# Design review: a minibinder for a C. elegans transthyretin-related domain

The surface this binder covers is a patch of β-strands and neighboring loops on a TransThyretin-Related family domain from Caenorhabditis elegans. All structures and effects on binding here are a model's predictions, not measurements.

Target: MHFFLRLVFLIYGLQALTKFRFTGEFKCKHKFLRSHVVVYEDDEVFDNVISKHHYVFHTNAPHMYLVEAEDTNDGLPKFLDSYFELYMIIVHDCTDNGKYKLLTVDLGSYYIKDGQYDETRNIDLNNAGEWTNEVIGTKAMVMSKIFIFNV

Starting design: DDEEILSDPARQIELLELMHRIADLHDRAAGDPRFRDASSRFYDALDEARNILAASAEIEEVLAEYEAQ

This is the structural model for those sequences.
């Protein structure tokens, strides 16, 4: 019995699953904020979405956010680098006219490991990013449902 | 007090955590025809998570009414 448990544990250790939990405050001068956040891994060929849930959130000040992401070491070329390079796309209406902007935030590089990174990042959204005419979270939106969260 | 609860960053993070866990359940159920009704109930639970903060305000109103008797 102990031998099989050790073997299962070794197999999990060989599949380095790296988890991310990004939390913090979206600084916004408005009482109400709509935001949609997606985390990407920057890759030589295609950038991959690694965040798990992509709902549009409606928040009251203070505007807290939480996004969970994970990625595996499942490409030999990527494994040779030993690092994930991440960025976050935030589509939001913290603007003077209530229209949407898309902000890209560089999250930096993270060593590939079997474990979890907990990162706190406060991000100033006030008029940040570029105007977008697309549905909120266009590049970042993977769910058709809109969930209202008044926190 | 509703505004004190809603303005508490720790409470907001806890509610966001809860919403992520319910969303996990919803996604699992939505991918399986055997759980179509459960998927709908998980969607309703996400909406109810939003209302949990309103329920704390309702509780304070009920307590205030009870104490006024």
């Amino acid at each position: 019995m102990h031998f099989f448990l050790r073997l299962v544990f070794l197999i999990y250790g060989l599949q380095a699953l790296t988890k991310f939990r990004f939390t913090g405050e979206f600084k916004c001068k408005h009482k109400f904020l709509r935001s949609h956040v997606v985390v990407y891994e920057d890759d030589e060929v295609f950038d991959n979405v690694i965040s798990k849930h992509h709902y549009v959130f409606h928040t009251n000040a203070p505007h807290m956010y939480l996004v969970e992401a994970e990625d595996t070491n499942d490409g030999l070329p990527k494994f040779l680098d030993s690092y994930f390079e991440l960025y976050m796309i935030i589509v939001h209406d913290c603007t003077d006219n209530g229209k949407y902007k898309l902000l890209t935030v560089d999250l930096g590089s993270y060593y590939i490991k079997d474990g979890q990174y907990d990162e706190t990042r406060n991000i100033d959204l006030n008029n940040a990013g570029e105007w977008t005419n697309e549905v909120i979270g266009t590049k970042a939106m993977v769910m058709s449902k809109i969930f209202i969260f008044n926190v | 007090d509703d505004e004190e609860i809603l303005s508490d960053p720790a409470r907001q993070i806890e509610l966001l955590e809860l919403m992520h866990r319910i969303a996990d359940l919803h996604d699992r159920a939505a991918g399986d025809p055997r759980f179509r009704d459960a998927s709908s109930r998980f969607y309703d639970a996400l909406d109810e998570a939003r209302n949990i903060l309103a329920a704390s305000a309702e509780i304070e109103e009920v307590l205030a009414e009870y104490e006024a008797q």

The helical, 69-residue starting design has no reliably predicted pose and serves as the initial reference. Each trial modifies the reference, the best design so far. Residues are the binder's unless labeled as the target's.

## Trial 1: Met19Phe and Arg50Lys

Met19Phe with Arg50Lys is favored by the calculation and becomes the reference. A defined pose emerges, with Phe19 in helix 2 against target Tyr55, Phe57 and Phe149, and loop residue Lys50 against target Phe149. A ring plausibly suits this aromatic patch, though either substitution could be responsible.

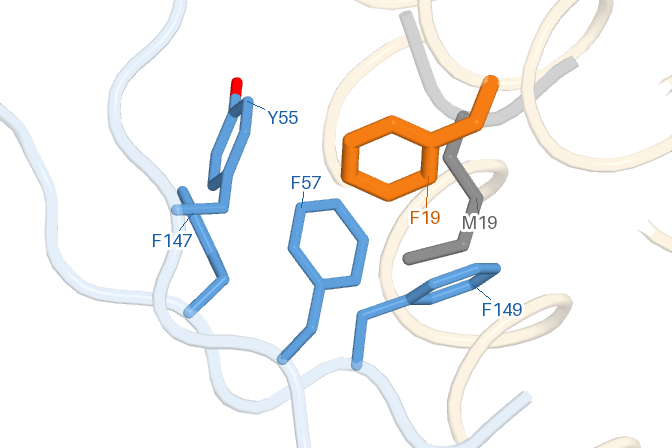
Met19Phe beside target Tyr55, Phe57, Phe147 and Phe149, with the old side chain gray, the new one orange and target residues blue. Dashes in these pictures mark polar contacts in a single prediction; the text counts only contacts that most of the models share.

## Trial 2: Ile13Tyr and Lys50Tyr

The calculation strongly disfavors Ile13Tyr with Lys50Tyr. In the reference, Ile13 in helix 2 rests on target Met64 and Lys50 on target Phe149. The variant has no dependable pose, perhaps because a rigid tyrosine ring crowds one of these sites.

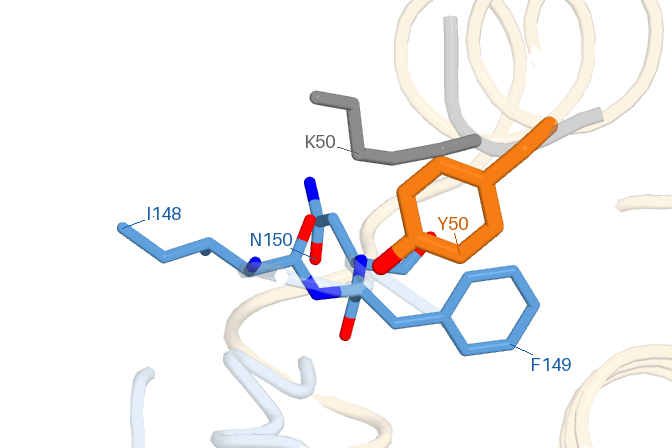
Lys50Tyr, overlaid on the earlier pose, near target Ile148, Phe149 and Asn150.

## Trial 3: Ala30Lys and Ala49Ser

Ala30Lys and Ala49Ser, both in loops, are together favored and carried forward. Position 30 has no lasting target contact before or after, while Ser49 newly grazes target Asn150. Leu46 gains packing on target Phe149, and binder Arg21 leaves both a salt bridge with target Glu68 and a like-charge approach to target Lys52. The benefit may therefore be indirect.

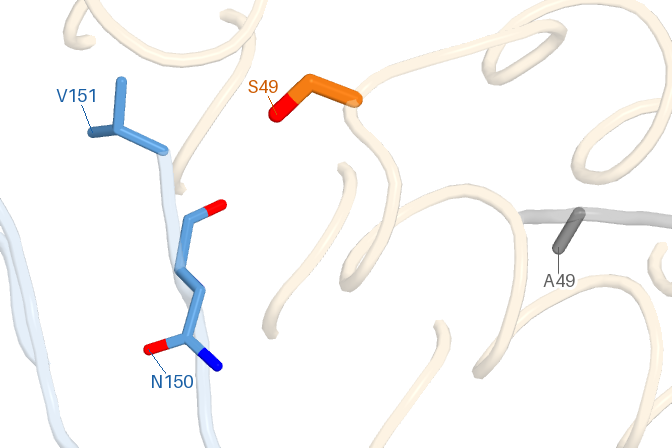
Ala49Ser near target Asn150 and Val151, with the old binder overlaid on the new pose.

## Trial 4: Phe19Pro and Ala23Ser

Phe19Pro with Ala23Ser is heavily disfavored. Phe19, by now lying on target Phe147 and Phe149, and Ala23, on target His53 and Tyr55, both belong to helix 2. Proline removes the ring and a backbone hydrogen-bond donor, so a disrupted helix could explain why no clear pose remains.

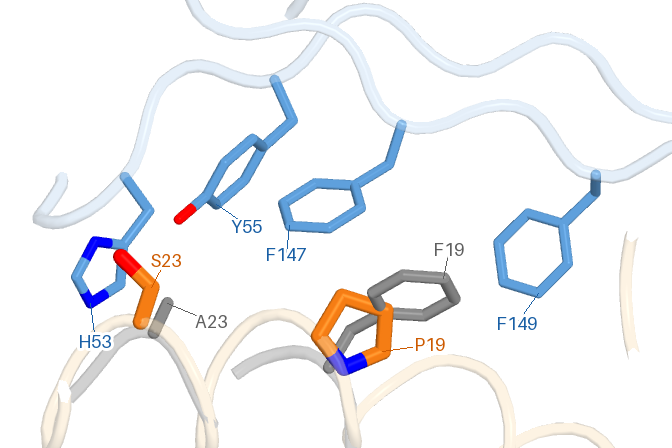
Phe19Pro and Ala23Ser, overlaid on the earlier pose, with target His53, Tyr55, Phe147 and Phe149.

## Trial 5: Gly31Asn and Ser49Ala

Gly31Asn with the reversion Ser49Ala is disfavored by the calculation. Neither glycine nor asparagine at loop position 31 engages the target, and Ala49 gives up the light touch on target Asn150. The binder shifts, restoring binder Arg21's earlier charge contacts. Leu16 leaves target Phe149, and Phe19 leaves target Phe147 and Phe149, a loss of nonpolar packing that may be the cost.

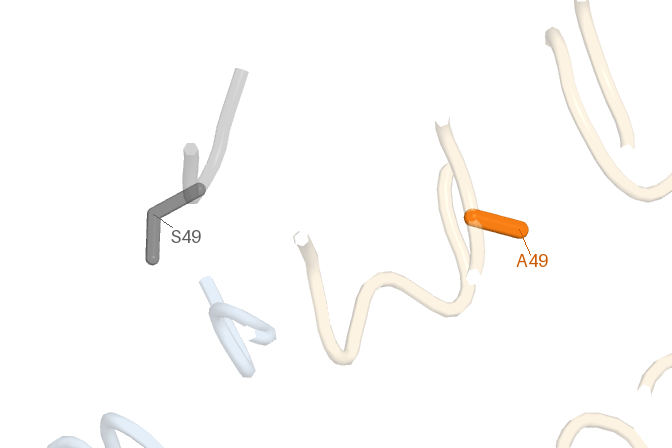
Ser49Ala, with the old binder overlaid on the new pose and no target residue near enough to draw.

## Trial 6: Gln12Phe and Glu17Asp

For Gln12Phe with Glu17Asp, the calculation is strongly unfavorable. In helix 2, Gln12 hydrogen-bonds to the backbone of target Pro62 and lies on target Met64, while Glu17 forms a salt bridge with target Arg21 and touches target Leu66. Phenylalanine cannot make that hydrogen bond and aspartate has less reach, either of which might leave the pose unresolved.

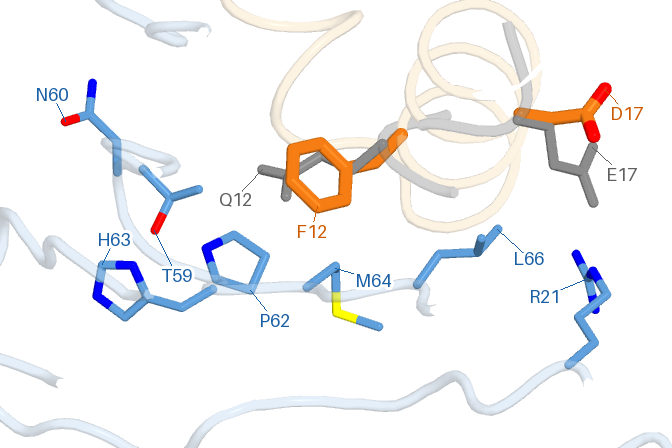
Gln12Phe and Glu17Asp, overlaid on the earlier pose, with target Arg21, Pro62, Met64, Leu66 and neighbors.

## Trial 7: Phe19Ser and Asp47Ser

Phe19Ser and Asp47Ser are jointly disfavored. Neither serine holds a target contact, so position 19 loses target Phe147 and Phe149, and position 47 in helix 3 loses its hydrogen bond to target Asn150. As the binder moves, Leu16 and Leu46 also leave target Phe149. Serine is probably too small and polar for the aromatic patch.

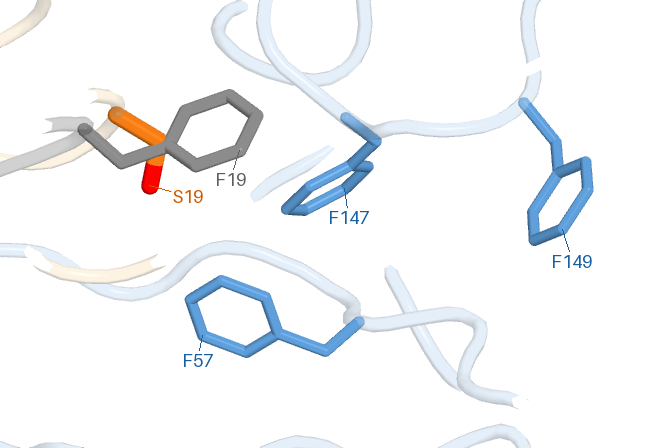
Phe19Ser with target Phe57, Phe147 and Phe149.

## Trial 8: Ala23Arg and Asp47Asn

The calculation disfavors Ala23Arg with Asp47Asn by a wide margin, and finds no trustworthy pose. Arginine may not fit where alanine meets target His53 and Tyr55. Asparagine could in principle keep Asp47's hydrogen bond to target Asn150, but its effect is not tested alone.

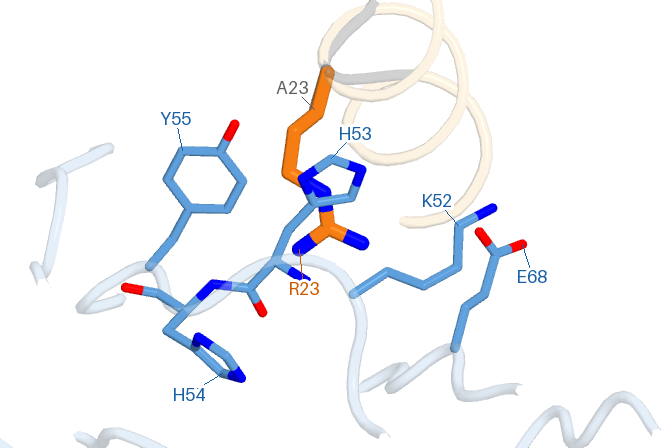
Ala23Arg, overlaid on the earlier pose, among target Lys52, His53, His54, Tyr55 and Glu68.

## Trial 9: Leu16Val and Asp24Phe

Leu16Val with Asp24Phe is sharply disfavored. Leu16 nests among target Phe57, Met64, Tyr65, Leu66 and Phe149, a site that the shorter valine may underfill. Farther along helix 2, phenylalanine removes Asp24's salt bridge to target Lys52 and hydrogen bond to target His53. It also removes a like charge near target Glu68, yet the pose becomes uncertain.

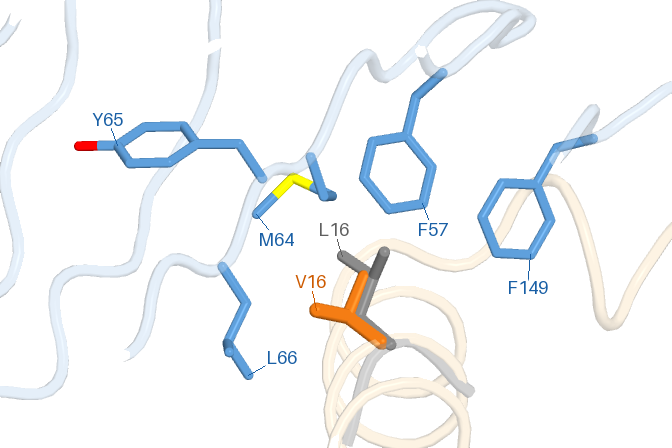
Leu16Val, overlaid on the earlier pose, among target Phe57, Met64, Tyr65, Leu66 and Phe149.

## Trial 10: Glu3Ser and Leu15Tyr

The calculation is essentially indifferent to Glu3Ser with Leu15Tyr, so the reference stays. Position 3 in helix 1 has no persistent target contact either way, and Tyr15 in helix 2 drops only leucine's faint contact with target Phe149. Both seem peripheral in this pose.

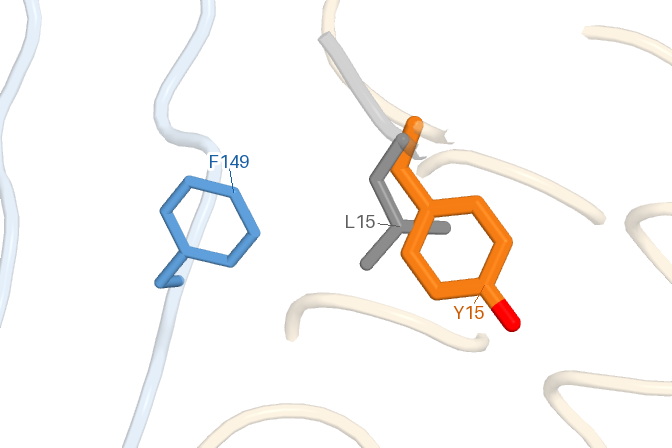
Leu15Tyr near target Phe149.

## Trial 11: Leu16Lys and Ser49Asn

Leu16Lys with Ser49Asn is strongly disfavored by the calculation. Ser49 only brushes target Asn150, whereas Leu16 occupies the nonpolar site around target Phe57 and Leu66. Burying a charge there is the likelier reason that no convincing pose survives.

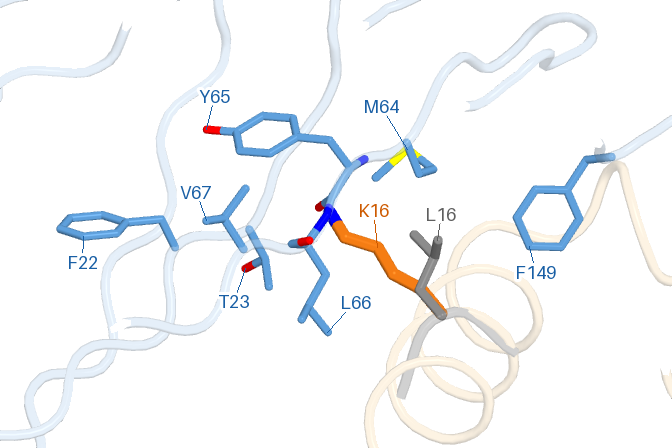
Leu16Lys, overlaid on the earlier pose, with target Met64, Tyr65, Leu66, Phe149 and neighbors.

## Trial 12: Ile13Thr and Tyr43His

With Ile13Thr and Tyr43His, the design is heavily disfavored. Ile13 contacts target Thr23 and Met64, and Tyr43 in helix 3 leans on target Phe147. Both replacements are smaller and more polar, so reduced hydrophobic burial could explain the lack of a firm pose.

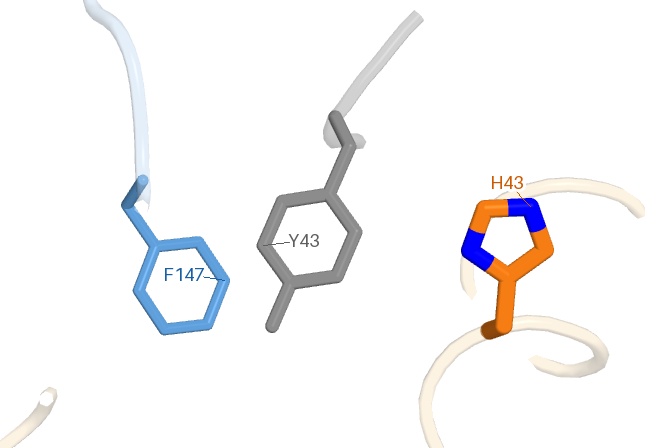
Tyr43His, overlaid on the earlier pose, beside target Phe147.

## Trial 13: Pro9Arg and Ile13Arg

The calculation weighs heavily against Pro9Arg with Ile13Arg. Pro9 and Ile13, a turn apart in helix 2, both cover target Met64. Long, charged side chains are probably a poor match for that methionine, and the binder can no longer be placed reliably.

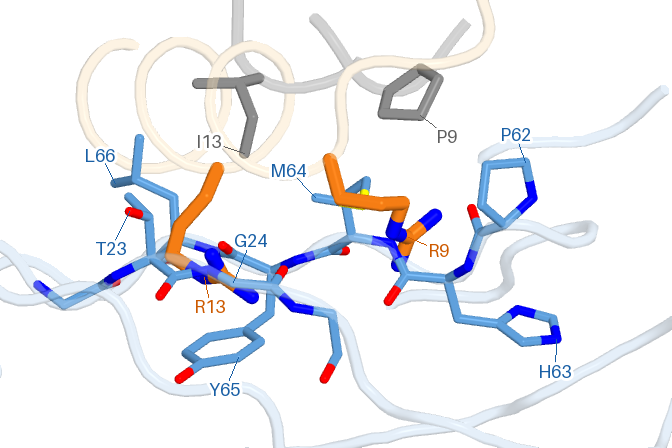
Pro9Arg and Ile13Arg, overlaid on the earlier pose, with target Thr23, Pro62, Met64 and neighbors.

## Trial 14: Pro9Ala and Glu17Arg

Pro9Ala with Glu17Arg is disfavored by a large margin and yields no settled pose. Alanine offers target Met64 less surface than proline, and arginine would replace the salt bridge to target Arg21 with repulsion. Both may contribute.

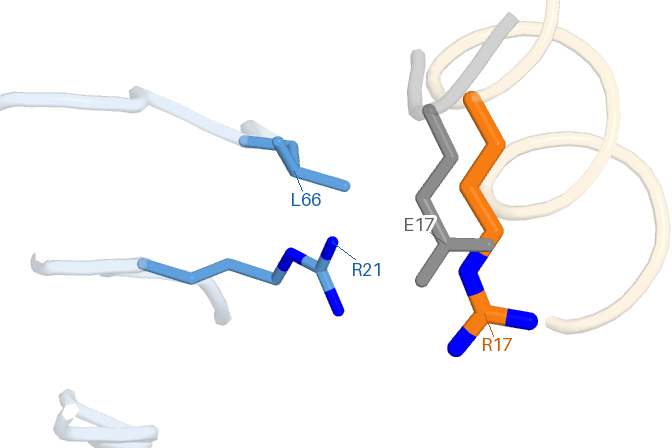
Glu17Arg near target Arg21 and Leu66.

## Trial 15: Glu17Lys and Ser49Ala

The calculation disfavors Glu17Lys with Ser49Ala. Lys17 still touches target Leu66 but lies against target Arg21 as a like charge, and Ala49 loses target Asn150. In the shifted pose, Glu61 reaches target Phe32, while Tyr43 and Leu46 leave target Phe147 and Phe149, respectively. A pose survives, so charge reversal alone may not explain the larger penalty in trial 14.

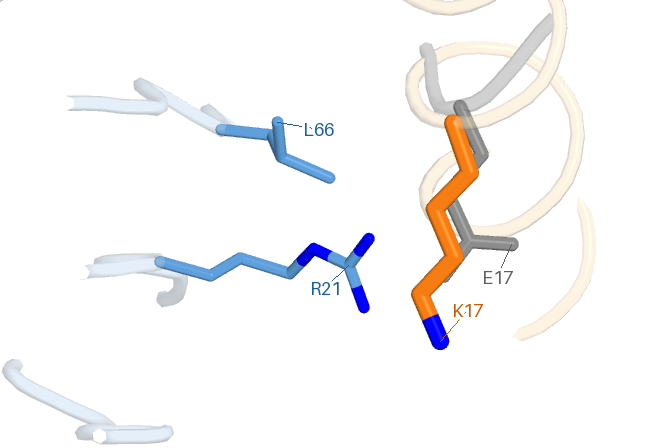
Glu17Lys near target Arg21 and Leu66.

## Trial 16: Glu3Asp and Phe19Leu

Glu3Asp with Phe19Leu is strongly favored by the calculation and becomes the reference. The binder repositions, and Leu19 packs on target His53, Tyr55 and Phe57, where Phe19 lay on target Phe147 and Phe149. Asp3, unlike Glu3, engages the target, hydrogen-bonding through its backbone to target Asn60. Leu6 and Gln12 bond to that residue's backbone, and Gln12 gains target Thr59.

These gains appear to outweigh Leu16's loss of target Met64 and Phe149 and His20's lost bond to the backbone of target Leu66. Leucine may let helix 2 sit better on the strands, but the two substitutions cannot be separated.

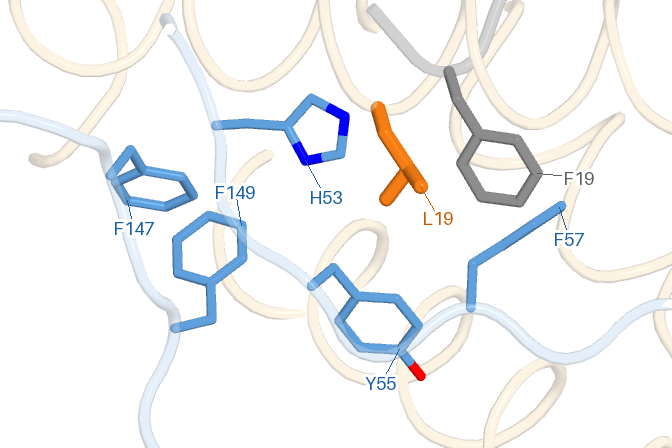
Phe19Leu with target His53, Tyr55, Phe57, Phe147 and Phe149.

## The final design

The best design comes from trial 16. It carries Glu3Asp, Met19Leu, Ala30Lys, Ala49Ser and Arg50Lys, has a confidently predicted interface, and is strongly favored over the start.

Final sequence: DDDEILSDPARQIELLELLHRIADLHDRAKGDPRFRDASSRFYDALDESKNILAASAEIEEVLAEYEAQ

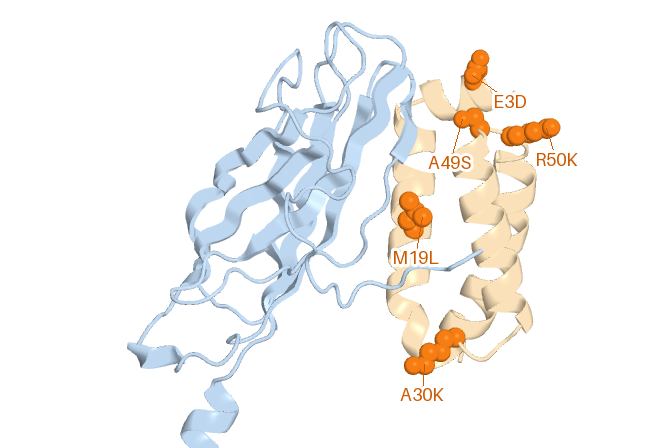
The final complex, with the target pale blue, the binder pale orange and side chains that differ from the start as orange spheres.

## What this target wants

The predictions favor a nonpolar face on helix 2: Pro9 and Ile13 over target Met64, Leu16 against target Phe57, Tyr65 and Leu66, and Leu19 against target His53, Tyr55 and Phe57. From helix 3, Tyr43 and Leu46 add packing on target Tyr55.

Around this core, they favor polar groups with specific partners. Gln12 bonds to the backbone of target Asn60, Pro62 and Met64, and His20 to that of target Glu68. The acids Glu17 and Asp24 pair with target Arg21 and Lys52. Asp47 and Ser49 hydrogen-bond to target Tyr55 and His58, and the backbone of helix 1 holds target Asn60.

The predictions argue against charged side chains at 9, 13 and 16, smaller ones at 13 and 16, proline or serine at 19, bulk at 23, and replacing the acids at 17, 24 and 47. These cautions are tentative, since each comes from paired substitutions tested before the last shift in pose.